# Side-chain swaps in a minibinder against an N-acetyltransferase domain-containing protein

The starting design is a 66-residue minibinder aimed at an N-acetyltransferase domain-containing protein.

Target sequence: MTGLSFRTAVAADLPRVVALIADDAIARSRTGEVGPPHEAAFASIDADPHNELVVVELDGEVVGTMQLTVIPGISRNGASRLLVEAVRVDRRLRGQGVGRAMMAWAHAWGVARGCTLAQLTSDKQRADAHRFYRSIGYEQSHEGFKRPLPPR

Starting binder sequence: MITKKDLKLLKKQELNGKNFELYQEISNPDFVVIYADGGKPVAILIKGELYINADYTIEEALEMIR

Backbone model:
Amino acid sequence: MTGLSFRTAVAADLPRVVALIADDAIARSRTGEVGPPHEAAFASIDADPHNELVVVELDGEVVGTMQLTVIPGISRNGASRLLVEAVRVDRRLRGQGVGRAMMAWAHAWGVARGCTLAQLTSDKQRADAHRFYRSIGYEQSHEGFKRPLPPR
Amino acid sequence: MITKKDLKLLKKQELNGKNFELYQEISNPDFVVIYADGGKPVAILIKGELYINADYTIEEALEMIR
């Protein structure tokens, strides 16, 4: 898709990033405006050399976002894994190859950082997302388990 | 997922005081990636479509793929 560009998110992108996440929500509550928890999370991501919040622009507008993490590991002969999270594309641009370009970008980002496996999780209710990831070579080979942890 | 071993270095050049490297995927020649120092993707090319990092100039990316 001509005219797409990628860059590291800056704090000023947070309102748009939060809006993109909310627009694709299966959750019963949507994140609305940017608050102190989002700002604190962004600061932590920005300070972490193993993490990057990426935005995709079209004609000067942010139209997509994803979060990329390098996970060092012992178990596969020391190979690192790429974790891809919170992949969102503006609803108006879905089905036009933006997601494929984003995932190719993510894989290139991970390769440069020594990653040899890319992994993600998707909500069980997101059949469209599951079909997409399978179509670009992801295998749905494992189960995900989540448990809340107490607040500090 | 491609690994560094699956990428063939085609070109290495200093532009504007930065070091760039152009790679092509060995098993998929339609995929090309340009990295700057520190492994930052500058651009990817997928079947002739160019996607750029807005933190770099498009001229830097275009010079590498000439």
């Amino acid at each position: 898709m001509t005219g797409l560009s990628f860059r590291t998110a800056v704090a000023a992108d947070l309102p748009r990033v939060v809006a993109l996440i909310a627009d694709d929500a299966i959750a019963r509550s949507r994140t609305g405006e940017v608050g102190p928890p989002h700002e604190a999370a962004f600061a932590s991501i920005d300070a972490d050399p193993h993490n990057e919040l990426v935005v995709v622009e079209l004609d000067g507008e942010v139209v997509g976002t994803m979060q990329l993490t390098v996970i060092p590991g012992i178990s596969r002969n020391g190979a690192s894994r790429l974790l891809v999270e919170a992949v969102r594309v503006d609803r108006r641009l879905r089905g036009q190859g933006v997601g494929r370009a984003m995932m190719a970008w993510a894989h290139a980002w991970g390769v440069a950082r020594g990653c040899t496996l890319a992994q993600l999780t998707s909500d069980k209710q997101r059949a469209d997302a599951h079909r997409f990831y399978r179509s670009i070579g992801y295998e749905q080979s494992h189960e995900g388990f989540k448990r809340p942890l107490p607040p500090r | 997922m491609i690994t560094k071993k699956d990428l063939k270095l085609l070109k290495k050049q200093e532009l504007n005081g930065k070091n760039f490297e152009l790679y092509q995927e060995i098993s998929n020649p339609d995929f090309v990636v340009i990295y700057a120092d520190g492994g930052k993707p500058v651009a990817i090319l997928i079947k002739g479509e160019l996607y750029i990092n807005a933190d770099y100039t498009i001229e830097e990316a275009l010079e590498m793929i000439r």

The binder's third and fourth strands lie against the target helix spanning Arg100 to Arg113. Its fifth strand and the following loop run beside the target's N-terminal segment, pairing backbone to backbone with target Phe6. The binder's own N-terminus reaches the far end of the helix and the residues just beyond it. All structures and binding effects here come from evaluating computer-modelled interfaces, and none is measured.

## 1. Ile44Trp/Ile52Trp

Binder Ile44, in the fourth strand, rests against target Ala104 and Trp105. Binder Ile52, in the fifth, touches target Ser5 and shares backbone hydrogen bonds with Phe6. Predicted binding with Ile44Trp/Ile52Trp worsens sharply, and the starting design stays. The variant cannot be placed reliably. Two bulky indoles may crowd the interface, though their effects are not separated.

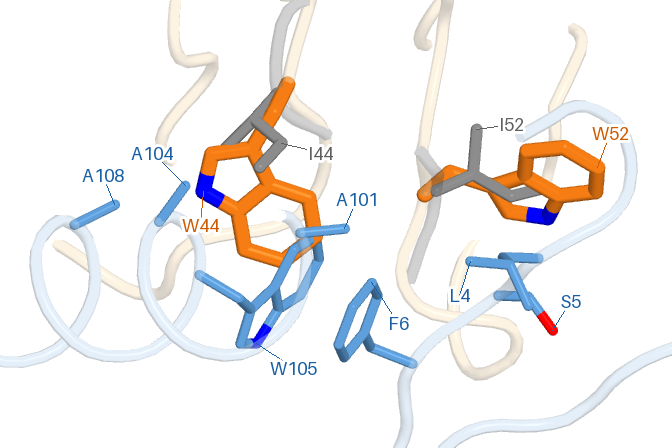
Ile44Trp/Ile52Trp overlaid on the earlier pose near target Ser5, Phe6, Ala104 and Trp105, with old side chains gray, new ones orange and target residues blue. Only one of the repeated predictions is pictured each time, with dashes for its possible hydrogen bonds; the text counts only contacts that most of the models share.

## 2. Gly39Val/Tyr51Thr

Binder Gly39 hydrogen-bonds through its backbone to target Arg113. Binder Tyr51 lies against target Leu4, Phe6 and Ala101 and hydrogen-bonds to the target's Met1 backbone. The variant's computed affinity decreases greatly, and no dependable pose emerges. Threonine probably cannot cover the ring's hydrophobic patch, while valine may restrict a backbone that needs glycine's freedom.

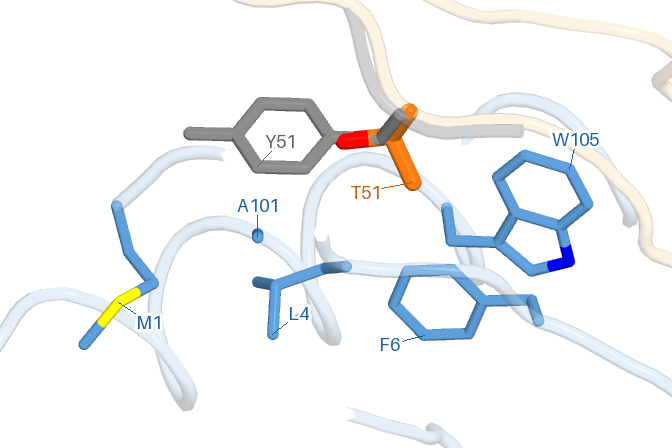
Tyr51Thr beside target Met1, Leu4, Phe6 and Ala101.

## 3. Tyr35Glu

Binder Tyr35, in the third strand, covers target Ala108 and Ala112 and hydrogen-bonds to the Ala108 backbone. Tyr35Glu likely makes the binder looser in the model than the starting design. Glu35 keeps only the Ala112 contact, and binder Met1 and Ile2 lose target His107 and Val111, respectively. A carboxylate presumably suits this nonpolar patch poorly and cannot donate a hydrogen bond as the phenol does.

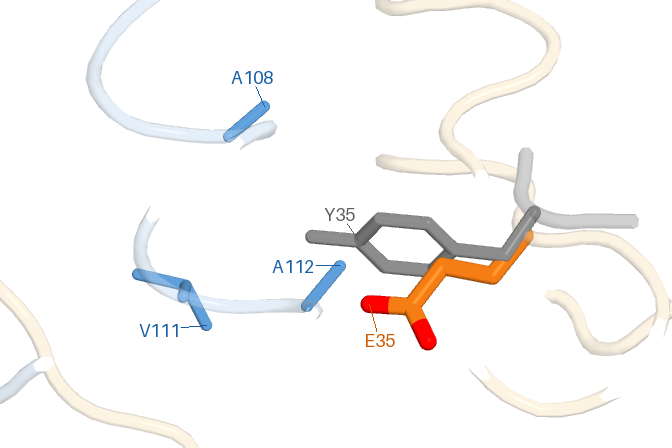
Tyr35Glu beside target Ala108, Val111 and Ala112.

## 4. Phe31Ile/Asp55Glu

Binder Phe31 grazes target Ala104 and Ala108, while binder Asp55, in a loop, brushes target Arg7 and Thr8. Applied together, these swaps yield a much looser predicted binder. Ile31 retains only slight contact with target Ala104, and Glu55 with target Thr8. Small gains appear elsewhere, but binder Met1 leaves target Gly110, Val111 and Cys115. The phenyl ring may support the interface more than its light contacts suggest.

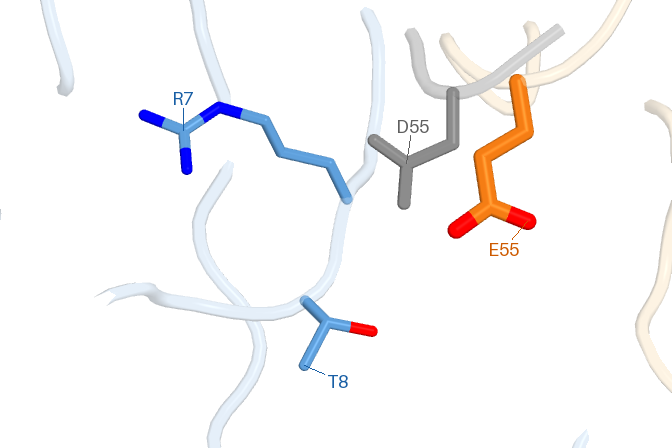
Asp55Glu beside target Arg7 and Thr8.

## 5. Phe31Thr/Ile52Trp

Binder Phe31 skims the target's helical alanines, and binder Ile52 pairs with its N-terminal strand. In the modelled complex, Phe31Thr/Ile52Trp is a strongly affinity-reducing change. Thr31 makes no lasting target contact. Trp52 spreads over target Gly3, Leu4 and Ser5 and adds backbone pairing with Leu4, yet binder Met1 loses the same partners as in design 4. That shared pattern points tentatively to the loss of Phe31.

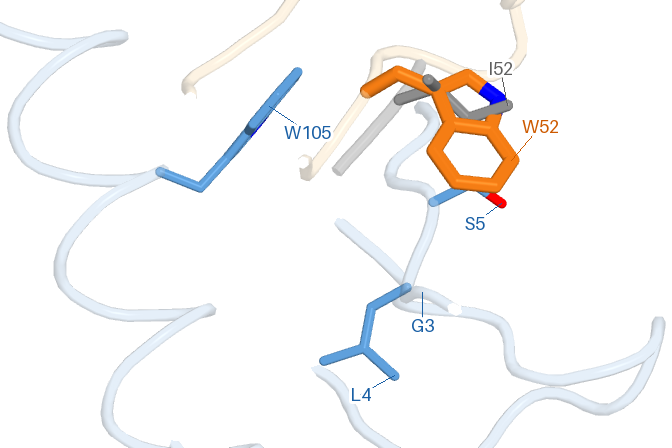
Ile52Trp beside target Gly3, Leu4, Ser5 and Trp105.

## 6. Val32Gln

Binder Val32 sits in the third strand without any persistent target contact. Predicted binding with Val32Gln improves, making this the best design so far. Gln32 also stays clear of the target. However, binder Lys40 gains a hydrogen bond to target Thr8 and a salt bridge with target Glu52, and binder Pro41 reaches target Ala108. The effect appears indirect, perhaps a shift in how the sheet sits.

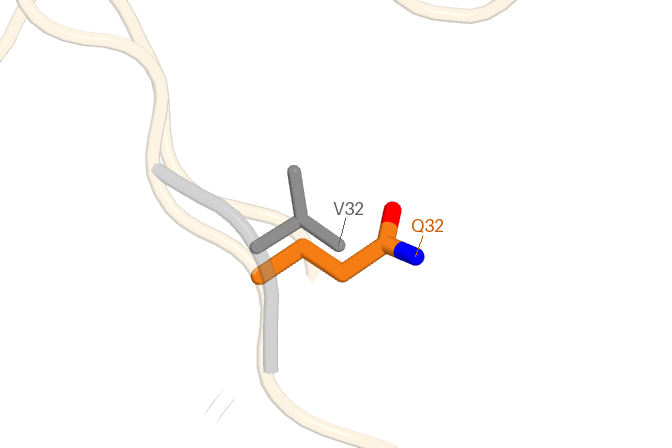
Val32Gln, with no target residue near enough to draw.

## 7. Ile46Val/Leu50Arg

Binder Ile46 contacts target Ala101, and binder Leu50 just reaches target Leu4. The variant's expected affinity decreases, so the swaps are dropped. Val46 loses target Ala101 and only grazes Ala104, while Arg50 remains marginal. Binder Asp55 gains a hydrogen bond, but binder Gly39 and Glu49 lose theirs, and the Lys40 salt bridge disappears. Valine may be too short here, although arginine could also be responsible.

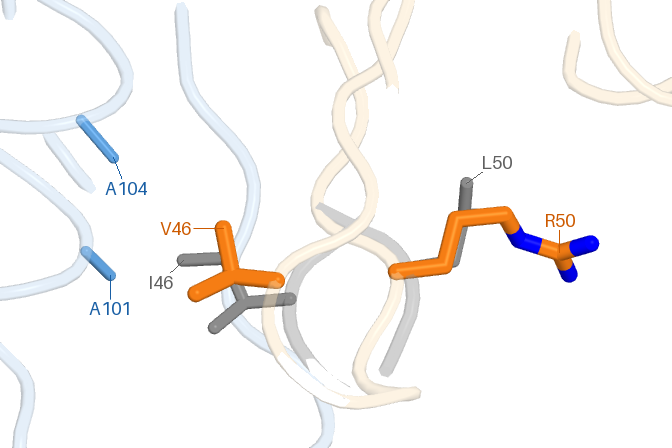
Ile46Val/Leu50Arg with target Ala101 and Ala104.

## 8. Ile2Phe/Lys40Gly

Binder Ile2 touches target Val111, and binder Lys40 engages target Thr8 and Glu52. Ile2Phe/Lys40Gly likely makes the binder tighter in the model, and both swaps are carried forward. Phe2 spans target His107 and Val111. Gly40 gives up the lysine's interactions but takes over the backbone hydrogen bond to target Arg113 from binder Gly39. Broader coverage of the helix or a more adaptable backbone could explain the gain.

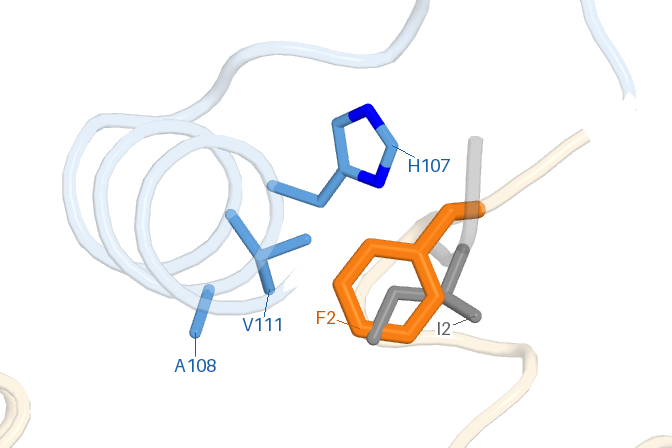
Ile2Phe beside target His107, Ala108 and Val111.

## 9. Val33Leu

Binder Val33, in the third strand, lightly contacts target Ala108. Val33Leu, applied to the best design so far, yields a looser predicted binder. Leu33 meets target Ala108 more fully, but binder Thr3 loses target Thr116 and binder Ile46 loses target Ala101. In this background, the longer side chain may nudge other parts of the binder away.

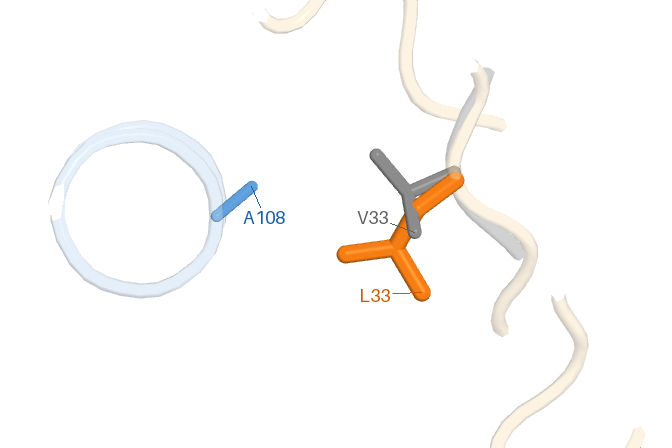
Val33Leu beside target Ala108.

## 10. Pro41Leu/Asp55Leu

Binder Pro41, in the fourth strand, nestles against target Trp105, Ala108 and Trp109, while binder Asp55 brushes target Thr8. For the computed complex, this pair is a strongly affinity-reducing change. The binder adopts a different pose: Leu41 pairs with the target's Leu4 backbone and touches Phe6 and Trp105, and Leu55 grazes target Thr2. Either leucine might favor this rearrangement.

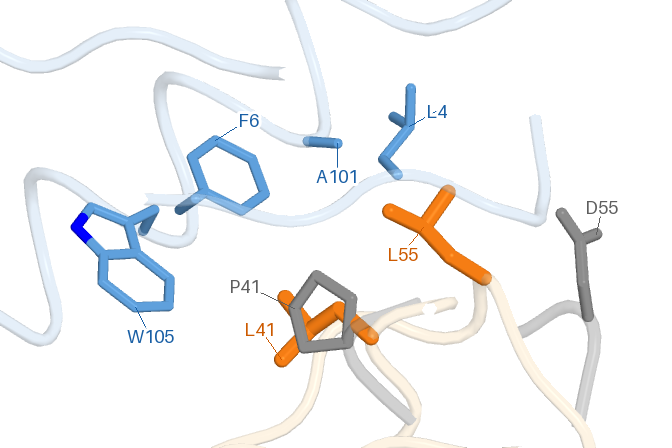
Pro41Leu/Asp55Leu with the old binder overlaid on the new pose, near target Leu4, Phe6, Ala101 and Trp105.

## 11. Pro41Gly

Binder Pro41 sets its nonpolar ring against target Trp105, Ala108 and Trp109. Predicted binding with Pro41Gly worsens greatly, and the variant has no well-defined placement. Glycine leaves no side chain to meet the tryptophans. It also creates a run of three glycines in the binder, which probably destabilizes the strand.

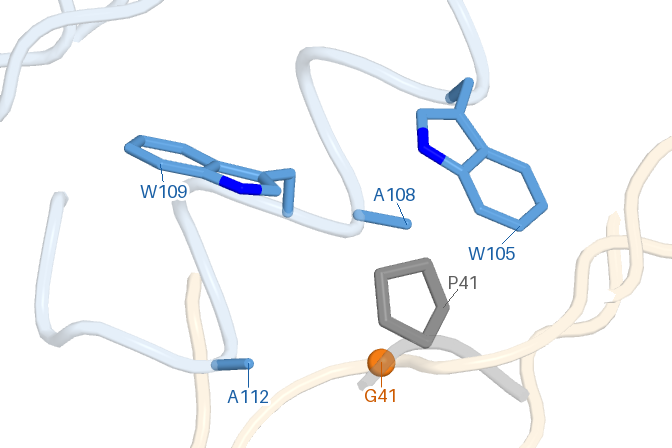
Pro41Gly overlaid on the earlier pose near target Trp105, Ala108, Trp109 and Ala112.

## 12. Asn53Pro/Tyr56Leu

Binder Asn53, in the fifth strand, touches target Trp105, whereas binder Tyr56 lies in a loop with no consistent target partner. The variant's predicted affinity decreases steeply, and its pose is unresolved. Proline lacks an amide hydrogen and could distort the backbone between binder Ile52 and Ala54, both of which pair with target Phe6. A contribution from Tyr56Leu remains possible.

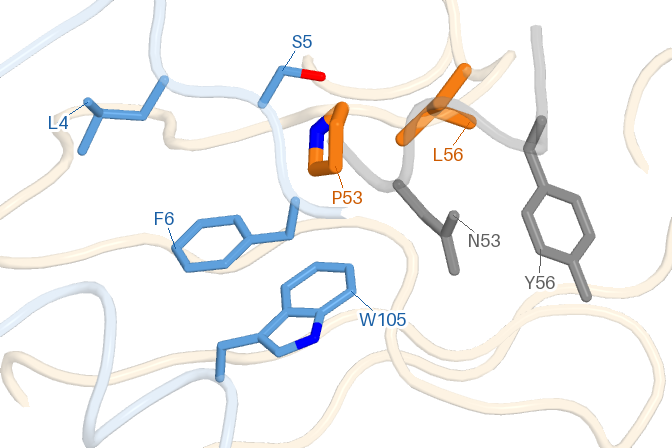
Asn53Pro/Tyr56Leu with target Leu4, Ser5, Phe6 and Trp105.

## 13. Val42Leu

Binder Val42, in the fourth strand, makes only glancing contact with target Trp105. Val42Leu likely makes the binder looser in the model than the best design so far. Leu42 makes the same faint contact, so the interface offers no explanation. Valine's greater preference for strands is one possibility.

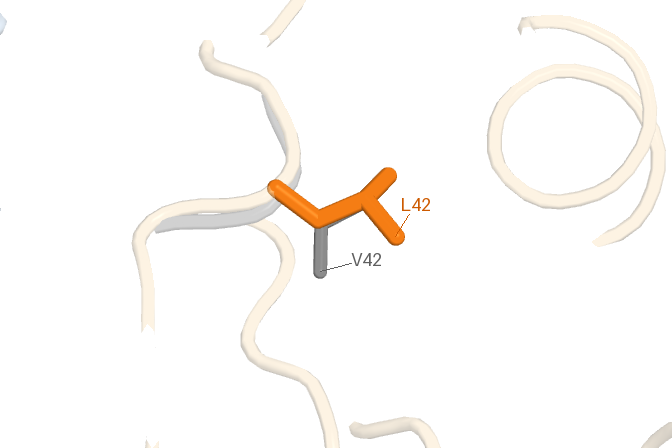
Val42Leu, with no target residue near enough to draw.

## 14. Phe2Leu/Val33Leu

Binder Phe2 covers target His107 and Val111, and binder Val33 skims target Ala108. These swaps yield a binder predicted to be about equivalent to the best design so far, and they are not adopted. Leu2 keeps both partners, and Leu33 sits closer against target Ala108. The contacts lost in design 9 persist here, suggesting that the cost of Leu33 depends on context and that position 2 need not be aromatic.

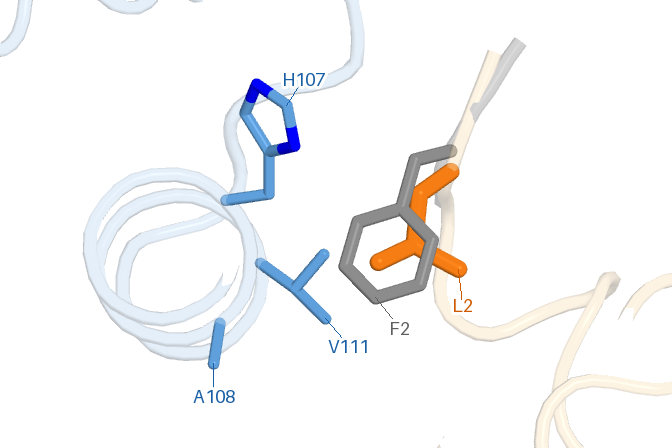
Phe2Leu beside target His107, Ala108 and Val111.

## 15. Gly40Lys/Pro41Ile

Binder Gly40 hydrogen-bonds to target Arg113, and binder Pro41 contacts target Trp105, Ala108 and Trp109. In the modelled complex, Gly40Lys/Pro41Ile is an affinity-enhancing change and becomes the best design so far. The restored Lys40 finds no stable target partner, while Ile41 keeps all of proline's. Isoleucine plausibly combines nonpolar bulk with a β-branched shape suited to a strand, though replacing the flexible glycine may also help.

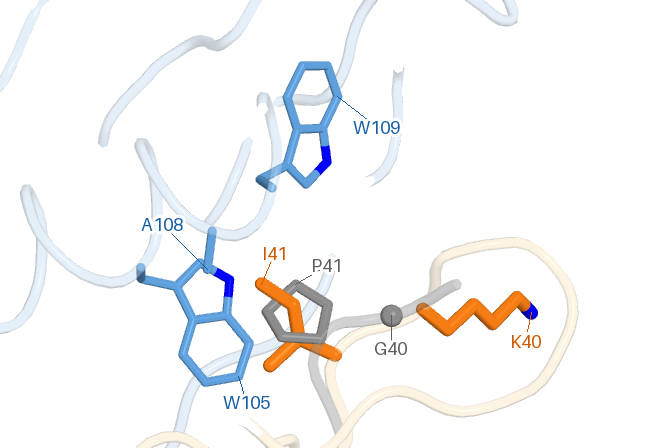
Gly40Lys/Pro41Ile with target Trp105, Ala108 and Trp109.

## 16. Lys4Gln

Binder Lys4, in the N-terminal loop, leans on target Val111. Predicted binding with Lys4Gln holds roughly steady, and lysine is retained. Gln4 only grazes target Val111, so neither the charge nor this peripheral contact seems to matter much.

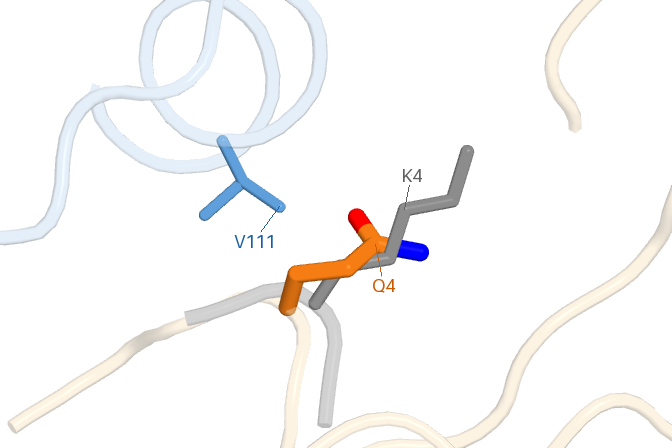
Lys4Gln beside target Val111.

## 17. Tyr35Gln

Binder Tyr35 still covers target Ala108 and Ala112 and hydrogen-bonds to the Ala108 backbone. The Tyr35Gln variant's computed affinity decreases substantially. Gln35 loses that bond and keeps just a faint contact with target Ala112, while binder Ile46 separates from target Ala101. Since neutral glutamine and charged glutamate both fare poorly, the missing ring and hydroxyl probably matter more than charge.

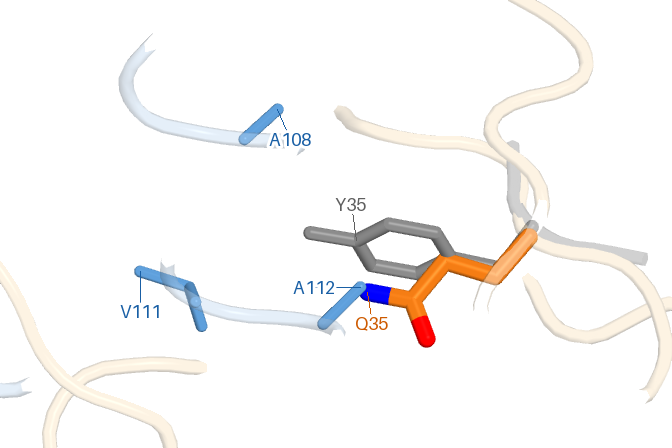
Tyr35Gln beside target Ala108, Val111 and Ala112.

## 18. Tyr51Leu/Ala54Trp

Binder Tyr51 bridges target Leu4, Phe6 and Ala101 and hydrogen-bonds to the target's Met1 backbone. Binder Ala54 pairs with target Phe6 and touches Arg7. Tyr51Leu/Ala54Trp likely makes the binder far looser in the model, which finds no convincing placement. Leucine lacks tyrosine's flat ring and hydroxyl, and tryptophan may obstruct the backbone pairing. Either could account for the loss.

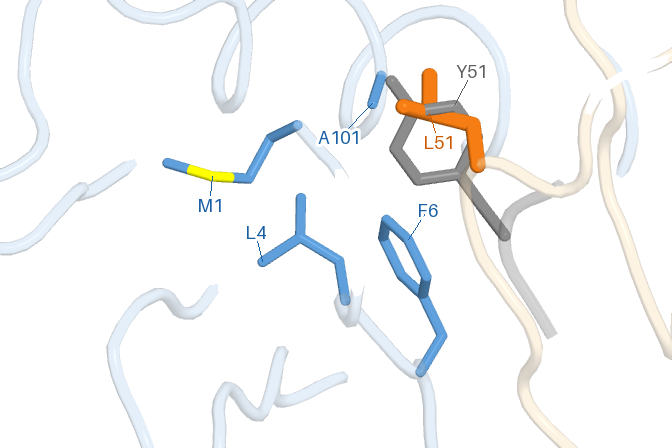
Tyr51Leu overlaid on the earlier pose near target Met1, Leu4, Phe6 and Ala101.

## The final design and what the target favors

The best design overall is design 15, which differs from the start by Ile2Phe/Val32Gln/Pro41Ile. It is predicted to bind far better than the start, with a confidently modelled interface.

Final binder sequence: MFTKKDLKLLKKQELNGKNFELYQEISNPDFQVIYADGGKIVAILIKGELYINADYTIEEALEMIR

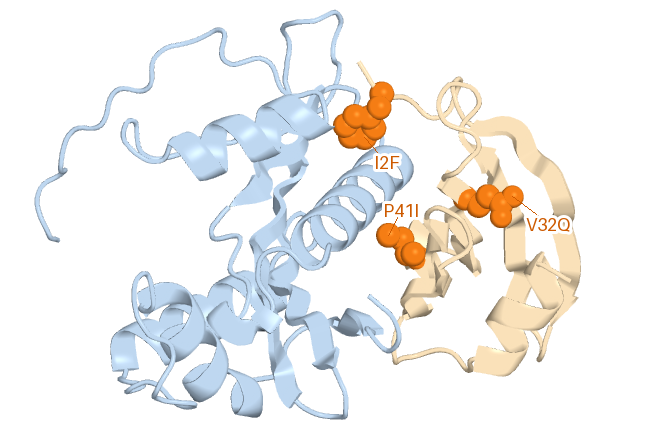
The final complex, with the target pale blue, the binder pale orange and the side chains that differ from the start as orange spheres.

The predictions favor nonpolar coverage of the target helix. Binder position 35 suits tyrosine, whose ring covers target Ala108 and Ala112 while it hydrogen-bonds to the helix backbone. Position 41 suits a compact hydrophobic residue against target Trp105 and Trp109, with isoleucine in the best design. Position 2 accepts phenylalanine, or leucine alongside Leu33, against target His107 and Val111. Binder Phe31, Val33, Ile44 and Ile46 complete this surface, and Gln32 helps without touching the target.

Along the target's N-terminal segment, the predictions favor keeping binder Tyr51 against target Leu4, Phe6 and Ala101, with binder Ile52 and Ala54 paired to the Phe6 backbone. This evidence is less direct, because these positions are only swapped in combination.

The predictions disfavor glutamate or glutamine at binder position 35, glycine at 41, and lone leucine swaps at 33 or 42. Paired swaps also argue for caution with smaller residues at 31, 46 or 51, tryptophan at 44, 52 or 54, and proline at 53. Added contact at one position is no assurance of a better predicted binder when the rest of the interface shifts.